# Tuning a nanobody against an LPS biosynthesis protein

The starting design is a nanobody modelled against an LPS biosynthesis protein from Bacillota, possibly a single domain of it. Every structure and binding effect described here comes from computation, not experiment.

Target: MKNKKLSSEEIKQIELNLLLKLDEICKKYKLRYYLCGGTLLGAVRHKGFIPWDDDIDVLMPREDFEKLLRLEKKQKQDAVEKIVSWKSGNSIYPFIKLINTNTVLKEKYLSEEFTTGIWIDIFPLDGMPDDEKIIAKKFKKIKFYKTILLTAYSEMGKGATWYAALAKRVLIPICKHLNTEKLCNKLNAISKEYPIDKSPYVGGFLWGYGPQEKMPKEFLEPVKVEFEGHMFPAPKCWDFYLTQLYGDYMQLPPENKRISHDFNVYMKENKE

Starting nanobody: EVQLVESGGGLVQAGGSLRLSCVASGITVETELMAWYRQPPGNERDWVATIYREVLRYADSVKGRFTVSRDNAKNTLYLQMNSLEPEDTATYYCWDVRNVIWGQGTLVTVSS

A model of the two together, with the target as the first chain:
């Protein structure tokens, strides 16, 4: 078997296969999930991937997210599609990834210990209170811990200014001494403070950007949307959701703001 | 363990037809996301088609002319190519998406 760099189209096919696998898992265990973010935008606007973007993201209600998380320890060690999380030390992120173990991402700026395969991201959906001041304060607290986490694993690089770059050089060694599992546990504890069943709203606290993430509970009612020829669940309020996140989302951005990521993804050399 | 073997390529005149076969071992084509790709001489591989269960997808350049099918009893994937054009000249590969495994390819040459 020859090691080969994968094209963008091949990467998208592997990601689609991971999403199909996630759908299969969720049907088997009766777990809810919803296309979100750029994936849902792509589904609505392009009936698939945004042409210059290859990310797949979903949201799972907290109860379902936790059930999926518990499956990580029950899966076969040699599974091709593998659930990974911070709980097993196989991820630095406070959410779930489903990865293809027959691929490896190699980046010039990443260390070997942070190498991963092609992945899709699975984020928790939590309850939200009505009071936007409370929501904003919680996002600020989450942003603080998220910044610590991401700083610990960033390569030394250039910031927007020389003093931002210098600050990162001081902070990275300090942050690498922090316990990643405890930090991810802390982020999840903050995010899930408001249970869905006791809250008037829902939203993605853990990896969201701010109060615009507050959604009505009809978010939990699924509708089907087309993505790359297949039908997947989306929130019933998808139009409101996309409007809150992206504004006039059917209008394409100017060509100079259509940025593609050029990751080096390979077939795994030791595959048998 | 997983192997994909393409066959059925050859020389054909424009307007003609060919059927390519991809015999699989170590996987079950009925339940896999399978794809056909092609690599024209001196160019990168292009996506041709995918099949997953009952869902078929085709590149715009081949839509209406090419058909993907499978024979589950023979664990074989097919690509029926009709109305062939010189631009269809390429080495054709089948691909098992989850295992990231390619076959050796079969050459199709379409003469004008």
């Amino acid at each position: 078997m020859k090691n080969k760099k994968l094209s963008s189209e091949e990467i998208k096919q592997i990601e689609l296969n991971l999403l199909l696998k996630l759908d299969e898992i969720c049907k088997k265990y009766k777990l809810r999930y919803y296309l979100c973010g750029g994936t849902l935008l792509g589904a609505v606007r392009h009936k698939g991937f945004i042409p210059w973007d290859d990310d797949i993201d979903v949201l799972m209600p907290r109860e379902d997210f936790e059930k999926l998380l518990r499956l990580e320890k029950k899966q076969k060690q040699d599974a091709v599609e593998k659930i990974v999380s911070w709980k097993s030390g196989n991820s630095i992120y406070p959410f779930i990834k489903l990865i293809n173990t027959n691929t490896v991402l190699k980046e010039k700026y990443l260390s070997e210990e942070f190498t991963t395969g092609i992945w899709i991201d699975i984020f928790p959906l939590d309850g939200m209170p009505d009071d936007e001041k409370i929501i904003a304060k919680k996002f600020k607290k989450i942003k603080f811990y998220k910044t610590i986490l991401l700083t610990a694993y960033s390569e030394m690089g250039k910031g927007a200014t020389w003093y931002a770059a210098l600050a990162k050089r001081v902070l990275i060694p300090i942050c690498k001494h922090l316990n990643t599992e405890k930090l991810c546990n802390k982020l999840n504890a903050i995010s899930k403070e408001y249970p869905i069943d006791k809250s008037p709203y829902v939203g993605g606290f853990l990896w969201g950007y701010g109060p615009q993430e507050k959604m009505p509970k009809e978010f939990l009612e699924p509708v089907k949307v087309e993505f790359e020829g297949h039908m997947f669940p989306a929130p019933k309020c998808w139009d409101f959701y996309l409007t809150q996140l992206y504004g006039d989302y059917m209008q394409l951005p100017p060509e100079n703001k259509r940025i593609s990521h050029d990751f080096n993804v390979y077939m795994k050399e030791n595959k048998e | 363990e997983v192997q994909l073997v393409e066959s059925g390529g050859g020389l054909v005149q424009a307007g003609g037809s060919l059927r390519l076969s991809c015999v699989a071992s170590g996987i079950t084509v009925e339940t896999e996301l399978m794809a056909w790709y092609r690599q024209p001489p001196g160019n990168e591989r292009d996506w041709v088609a995918t099949i997953y269960r009952e869902v078929l997808r085709y590149a715009d350049s081949v839509k209406g002319r090419f058909t993907v099918s499978r024979d589950n009893a023979k664990n074989t994937l097919y690509l029926q190519m009709n109305s062939l054009e010189p631009e269809d000249t390429a080495t054709y590969y089948c691909w098992d998406v989850r295992n990231v495994i390619w076959g050796q390819g079969t050459l199709v040459t379409v003469s004008s």

Residues are numbered sequentially along each chain, not by an antibody scheme. The nanobody lies across the target helix running from Glu9 to Glu24. Its CDR2 reaches target Glu228 and His230, while CDR3 extends toward target Glu81, Asn102 and Met267. Each mutant carries swaps in the nanobody and is compared with the template, the best design so far.

## 1. Arg57→Lys

Arg57 in CDR2 rests against target Glu228 and Gly229, forming a salt bridge with Glu228 and a hydrogen bond to its backbone. Predicted binding is essentially unchanged, and the template stays. Lysine keeps the salt bridge but drops the backbone bond and the Gly229 contact, while nanobody Arg45 loses its bridge to target Glu10. Retaining the charge may be enough here.

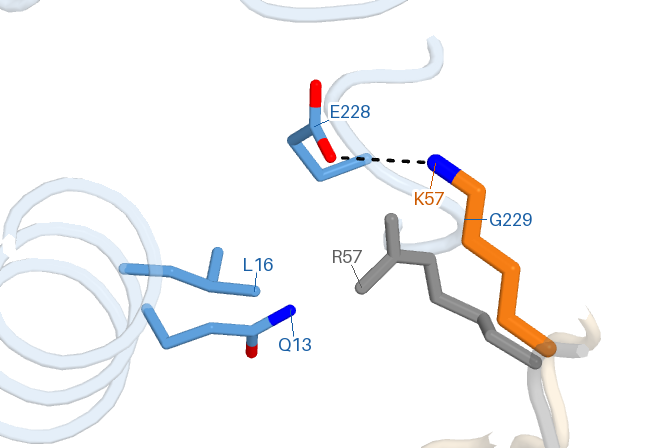
Arg57→Lys near target Glu228 and Gly229, with the old side chain gray, the new one orange and target residues blue. Here and below, any dashes link polar atoms that lie close in one sampled model; the text follows the consensus of the predictions, so the two can differ.

## 2. Thr50→His and Tyr52→Leu

In CDR2, Thr50 grazes target Gln13, and Tyr52 lies against target Leu20 and His230. The pair is predicted to impair binding and is dropped. Histidine hydrogen-bonds to target Gln13 and His230, and leucine keeps the tyrosine's partners, but nanobody Arg57 loses its backbone bond. Extra hydrogen bonds need not pay for a smaller side chain or a disturbed neighbour.

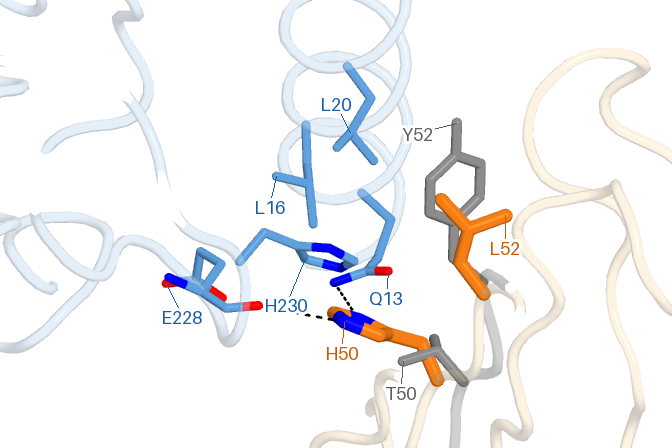
Thr50→His and Tyr52→Leu beside target Gln13, Leu20 and His230.

## 3. Thr50→Trp and Arg57→Tyr

These swaps replace the light touch on target Gln13 and the salt bridge to target Glu228. This mutant is predicted to impair binding severely. Tryptophan reaches target Leu16 and Glu228, and tyrosine lies along Glu228 and Gly229 without arginine's polar bonds. Lost charge, added bulk or both may be responsible.

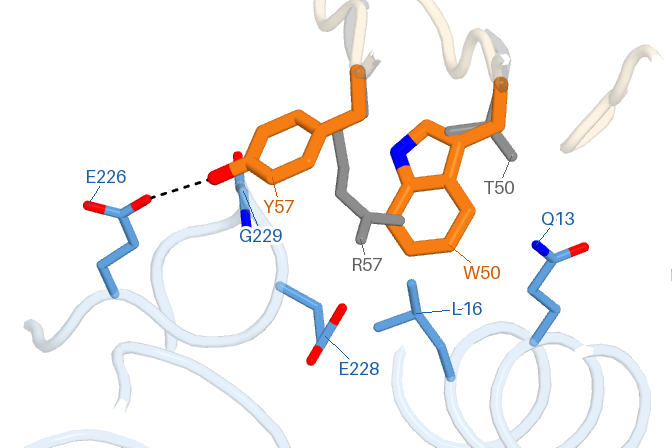
Thr50→Trp and Arg57→Tyr with target Gln13, Leu16, Glu228 and Gly229.

## 4. Thr28→Asp and Glu30→Arg

Neither of these CDR1 residues has a lasting contact with the target. The swaps leave predicted binding about where it was and are not kept. The new side chains also stay clear of the target, which probably explains why their charges matter so little.

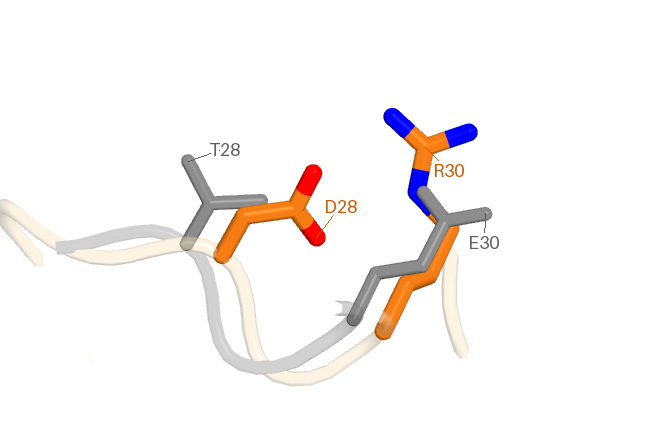
Thr28→Asp and Glu30→Arg, with no target residue near enough to draw.

## 5. Arg57→Leu, Arg98→Phe and Asn99→Phe

Arg57 pairs with target Glu228. In CDR3, Arg98 pairs with target Glu81, touches Val80 and bonds through its backbone to Asn100 and Asn102, while Asn99 brushes target Val80 and Asn102. Together the swaps are predicted to impair binding greatly, and the mutant cannot be placed reliably. Hydrophobic side chains plausibly suit these acidic partners poorly.

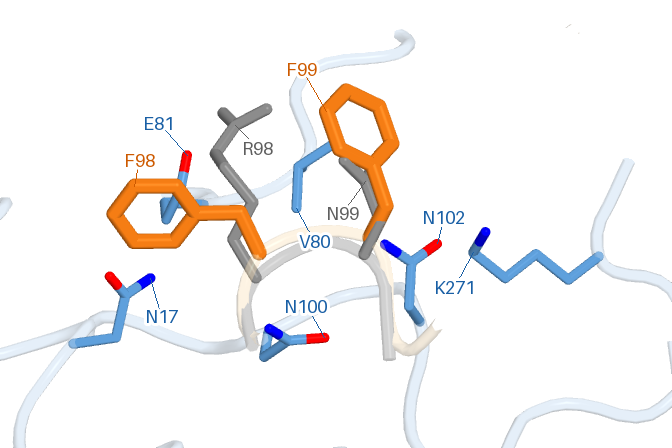
Arg98→Phe and Asn99→Phe, overlaid on the template's pose, near target Val80, Glu81 and Asn102.

## 6. Arg53→Leu and Val97→Arg

Arg53 in CDR2 forms a salt bridge with target Glu24, and Val97 in CDR3 nestles against target Gln13, Ile14 and Asn17. The combination is predicted to impair binding sharply, leaving no dependable model of the complex. Leucine cannot pair with a glutamate, and a long, charged arginine may not fit the valine's place against the helix.

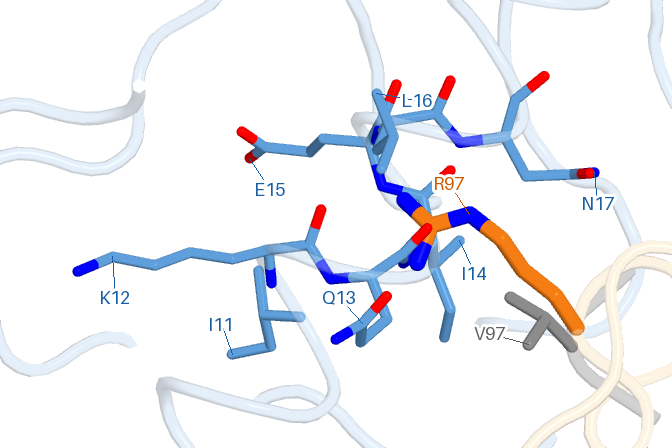
Val97→Arg, overlaid on the template's pose, against target Gln13, Ile14 and Asn17.

## 7. Leu33→Asn and Arg98→Asn

Leu33 in CDR1 touches target Asn17, and Arg98 supplies the salt bridge to target Glu81. Here too the swaps are predicted to impair binding heavily. Both asparagines hydrogen-bond to target Asn17, and Asn98 also bonds to Glu81, but the salt bridge and the backbone bond to Asn102 disappear. Neutral hydrogen bonds seem a poor trade for a charge pair and a hydrophobic contact.

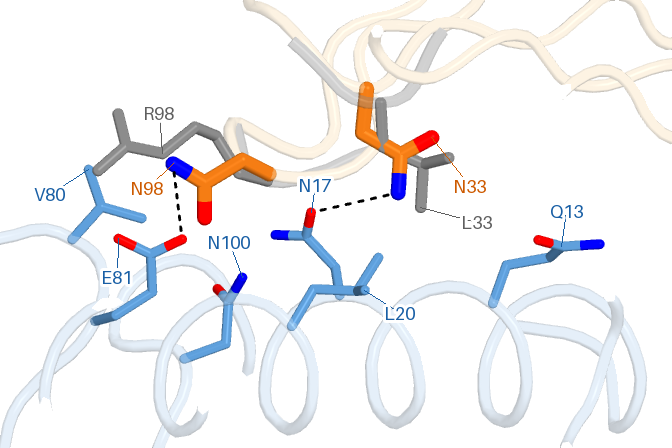
Leu33→Asn and Arg98→Asn near target Asn17, Val80, Glu81 and Asn100.

## 8. Leu33→Ile, Tyr52→Lys and Val100→Ile

Leu33 meets target Asn17, Tyr52 covers target Leu20 and His230, and Val100 in CDR3 touches target Ile14, Asn102 and Met267. The trio is predicted to impair binding drastically, and its placement is uncertain. Trading a ring for a charge beside a leucine is the harshest change chemically, though either isoleucine could also fit badly.

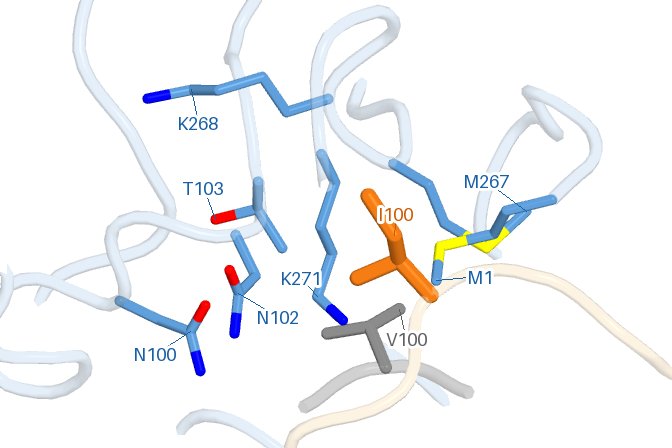
Val100→Ile, overlaid on the template's pose, near target Asn102, Thr103 and Met267.

## 9. Val29→Ile, Glu32→Asn and Val55→Thr

Val29 and Glu32 in CDR1 stand clear of the target, while Val55 in CDR2 leans on target His230. This mutant is predicted to improve binding and becomes the template. Threonine keeps the His230 contact and the other two remain away from the target, so contacts do not explain the gain. Removing a negative charge near an acidic surface might help, but no swap is tested alone.

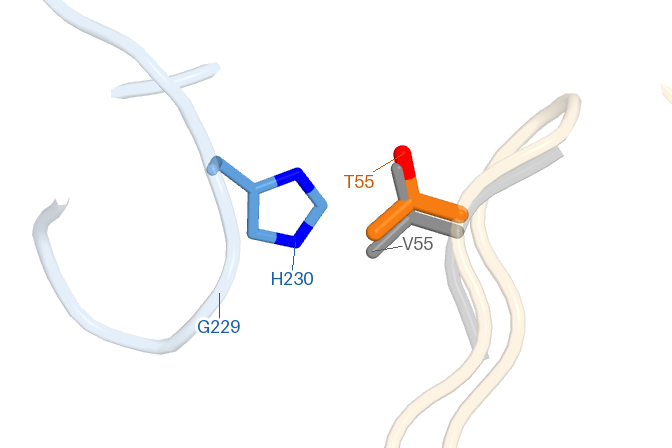
Val55→Thr beside target Gly229 and His230.

## 10. Leu33→Pro, Thr50→Gln and Arg53→Gln

Leu33 touches target Asn17, Thr50 skims target Gln13, and Arg53 pairs with target Glu24. The result is predicted to impair binding by a wide margin. Pro33 still meets target Asn17 and Gln50 only brushes target Gln13 and Leu16, while Gln53 loses hold of the target. The missing salt bridge is a likely cost, and proline may also strain the backbone.

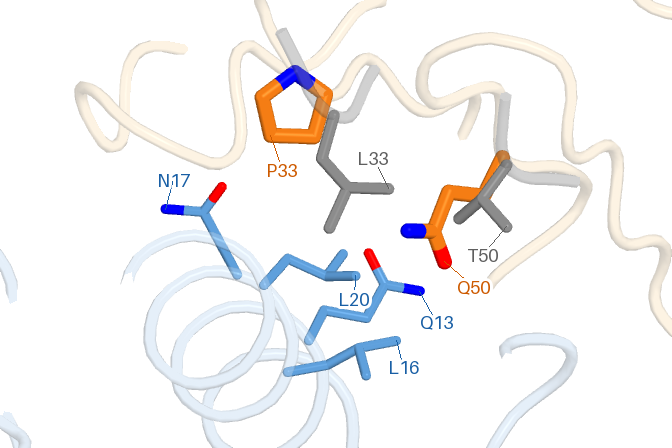
Leu33→Pro and Thr50→Gln facing target Gln13, Leu16 and Asn17.

## 11. Trp95→Asn

Trp95 in CDR3 spreads over target Glu10, Gln13 and Ile14. By itself, this swap is predicted to impair binding severely, and no convincing arrangement of the complex emerges. A small polar side chain presumably cannot replace the broad ring that covers this part of the helix.

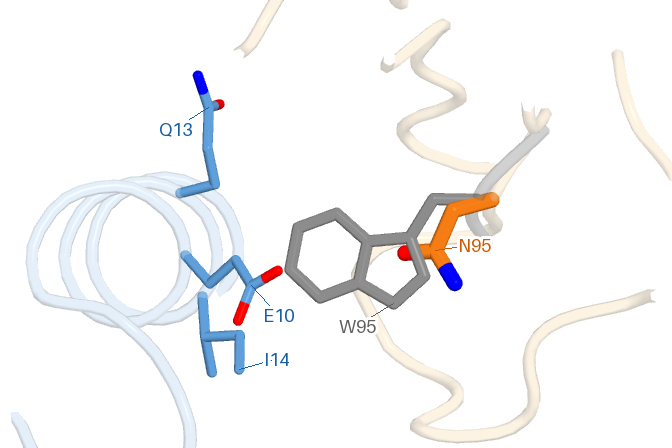
Trp95→Asn, overlaid on the template's pose, at target Glu10, Gln13 and Ile14.

## 12. Arg53→Lys

Arg53 engages the target through its salt bridge to Glu24. Lysine is predicted to improve binding, and this mutant becomes the template. The same bridge forms, so the contacts give no clear reason. Lysine's shorter reach and compact charge may suit the spacing better.

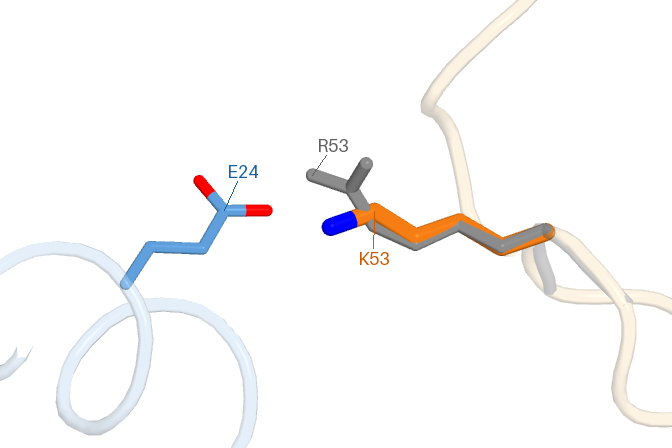
Arg53→Lys opposite target Glu24.

## 13. Lys53→Arg and Thr55→Val

Lys53 pairs with target Glu24 and Thr55 touches target His230. Restoring both starting residues is predicted to impair binding greatly. Valine still meets His230, but arginine no longer holds Glu24. Since this same pairing supported the bridge in the starting design, the bridge appears sensitive to its surroundings.

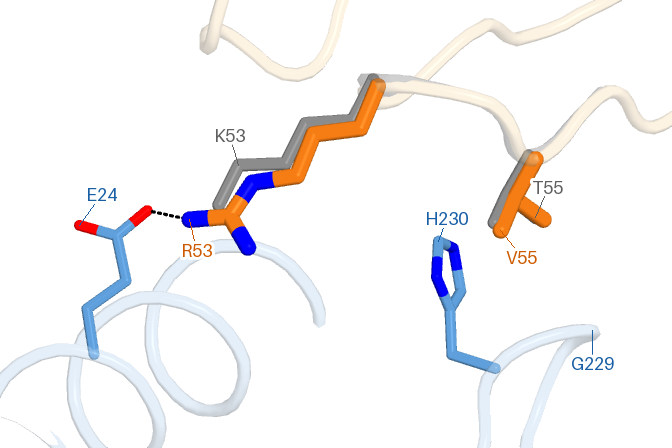
Lys53→Arg and Thr55→Val with target Glu24, Gly229 and His230.

## 14. Tyr52→Glu, Arg57→Tyr and Arg98→Tyr

In this template, Tyr52 hydrogen-bonds to target Glu24 as well as covering Leu20 and His230. The arginines pair with target Glu228 and Glu81. These swaps are predicted to impair binding sharply, with no trustworthy placement. A likely reason is that they remove positive charges and put an acid near target Glu24.

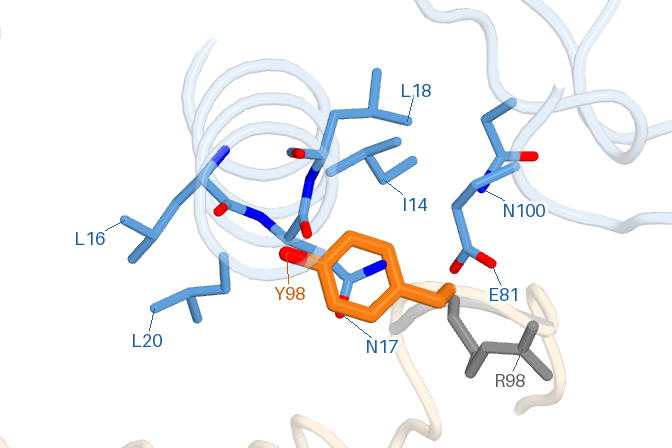
Arg98→Tyr, overlaid on the template's pose, near target Asn17, Glu81 and Asn100.

## 15. Tyr52→Phe, Arg57→Met and Val97→Ile

Tyr52 bonds to target Glu24, Arg57 bonds to target Glu228, and Val97 sits against target Gln13 and Ile14. The mutant is predicted to impair binding and is set aside. All three replacements preserve the packing, but the polar bonds vanish, as does the bridge from nanobody Lys53 to target Glu24. Shape alone seems insufficient beside these glutamates.

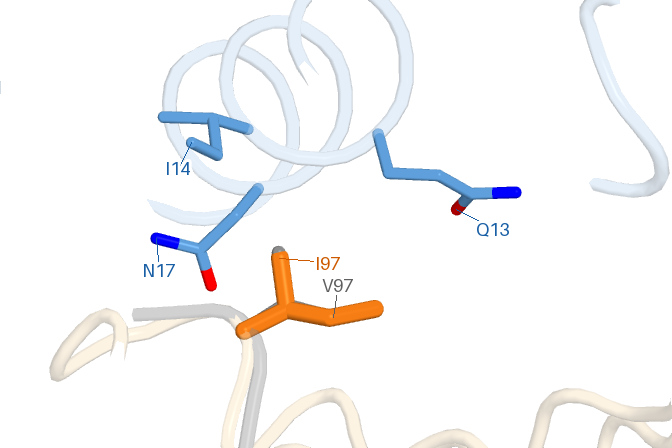
Val97→Ile against target Gln13, Ile14 and Asn17.

## 16. Leu33→Met and Leu56→Pro

Leu33 touches target Asn17, while Leu56 in CDR2 makes no regular contact. The two are predicted to improve binding, giving a new template. Methionine reaches target Leu16 as well as Asn17, and nanobody Thr50 and Arg57 gain hydrogen bonds to target Gln13. The longer side chain may fit the helix better, and proline, still out of contact, may stiffen CDR2.

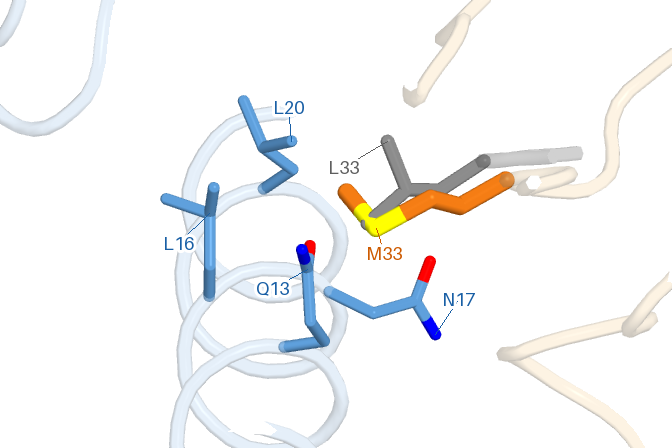
Leu33→Met beside target Gln13, Leu16, Asn17 and Leu20.

## 17. Asn32→Glu, Met33→Leu and Thr55→Val

Asn32 lies off the interface, Met33 spans target Leu16 and Asn17, and Thr55 touches target His230. Returning all three to their starting identities is predicted to impair binding, so the template stays. Leucine no longer reaches target Leu16, and the new bonds to target Gln13 and the bridge to Glu24 are lost. Pro56 is still present, so it seems unable to sustain the Gln13 bonds alone.

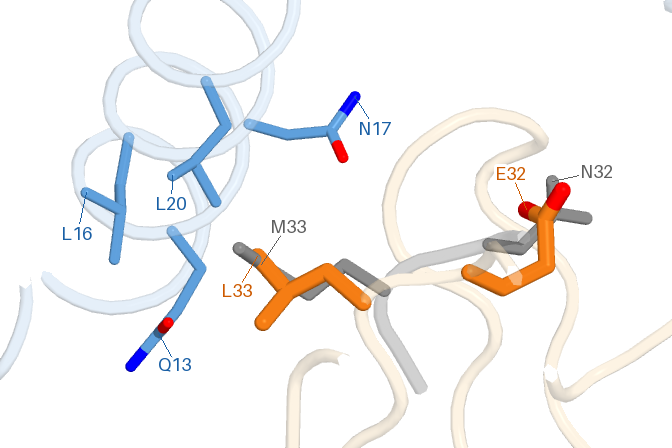
Asn32→Glu and Met33→Leu near target Gln13, Leu16, Asn17 and Leu20.

## What this target wants from a binder

The best design is mutant 16, which carries Val29→Ile, Glu32→Asn, Leu33→Met, Arg53→Lys, Val55→Thr and Leu56→Pro. It is predicted to improve binding greatly over the start, and its interface is modelled with confidence.

Final nanobody: EVQLVESGGGLVQAGGSLRLSCVASGITIETNMMAWYRQPPGNERDWVATIYKETPRYADSVKGRFTVSRDNAKNTLYLQMNSLEPEDTATYYCWDVRNVIWGQGTLVTVSS

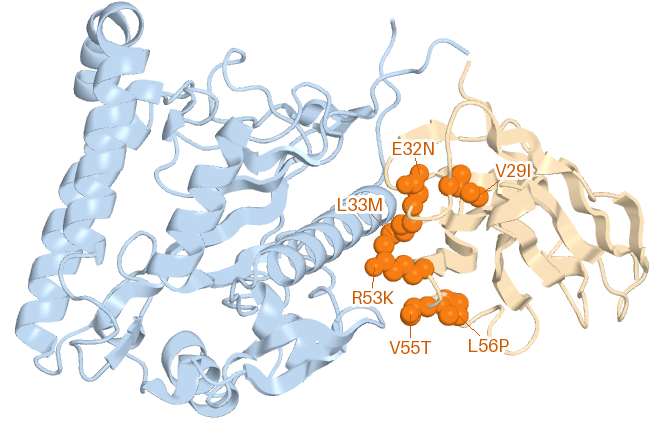
The final complex, with the target pale blue, the nanobody pale orange and side chains that differ from the start as orange spheres.

The predictions favor a hydrophobic centre laid along the target helix. Nanobody Trp95 covers target Glu10, Gln13 and Ile14, with compact Val97 and Val100 alongside and framework Tyr37, Trp47 and Trp102 near the helix's start. Met33 reaches target Leu16, and Tyr52 offers both a ring for target Leu20 and His230 and a hydroxyl for Glu24.

Around that centre, they favor positive charges facing the target's glutamates: lysine at nanobody position 53 for Glu24, arginine or lysine at 57 for Glu228, and arginine at 98 for Glu81. Small, polar threonines suit positions 50 and 55, beside target Gln13 and His230.

The predictions argue against replacing Trp95 with a small polar residue, neutralizing those positive charges, enlarging position 50 or putting a charge at 52 or 97. Only the Trp95 warning rests on a single swap, and the others are inferred from mutants that changed several positions at once.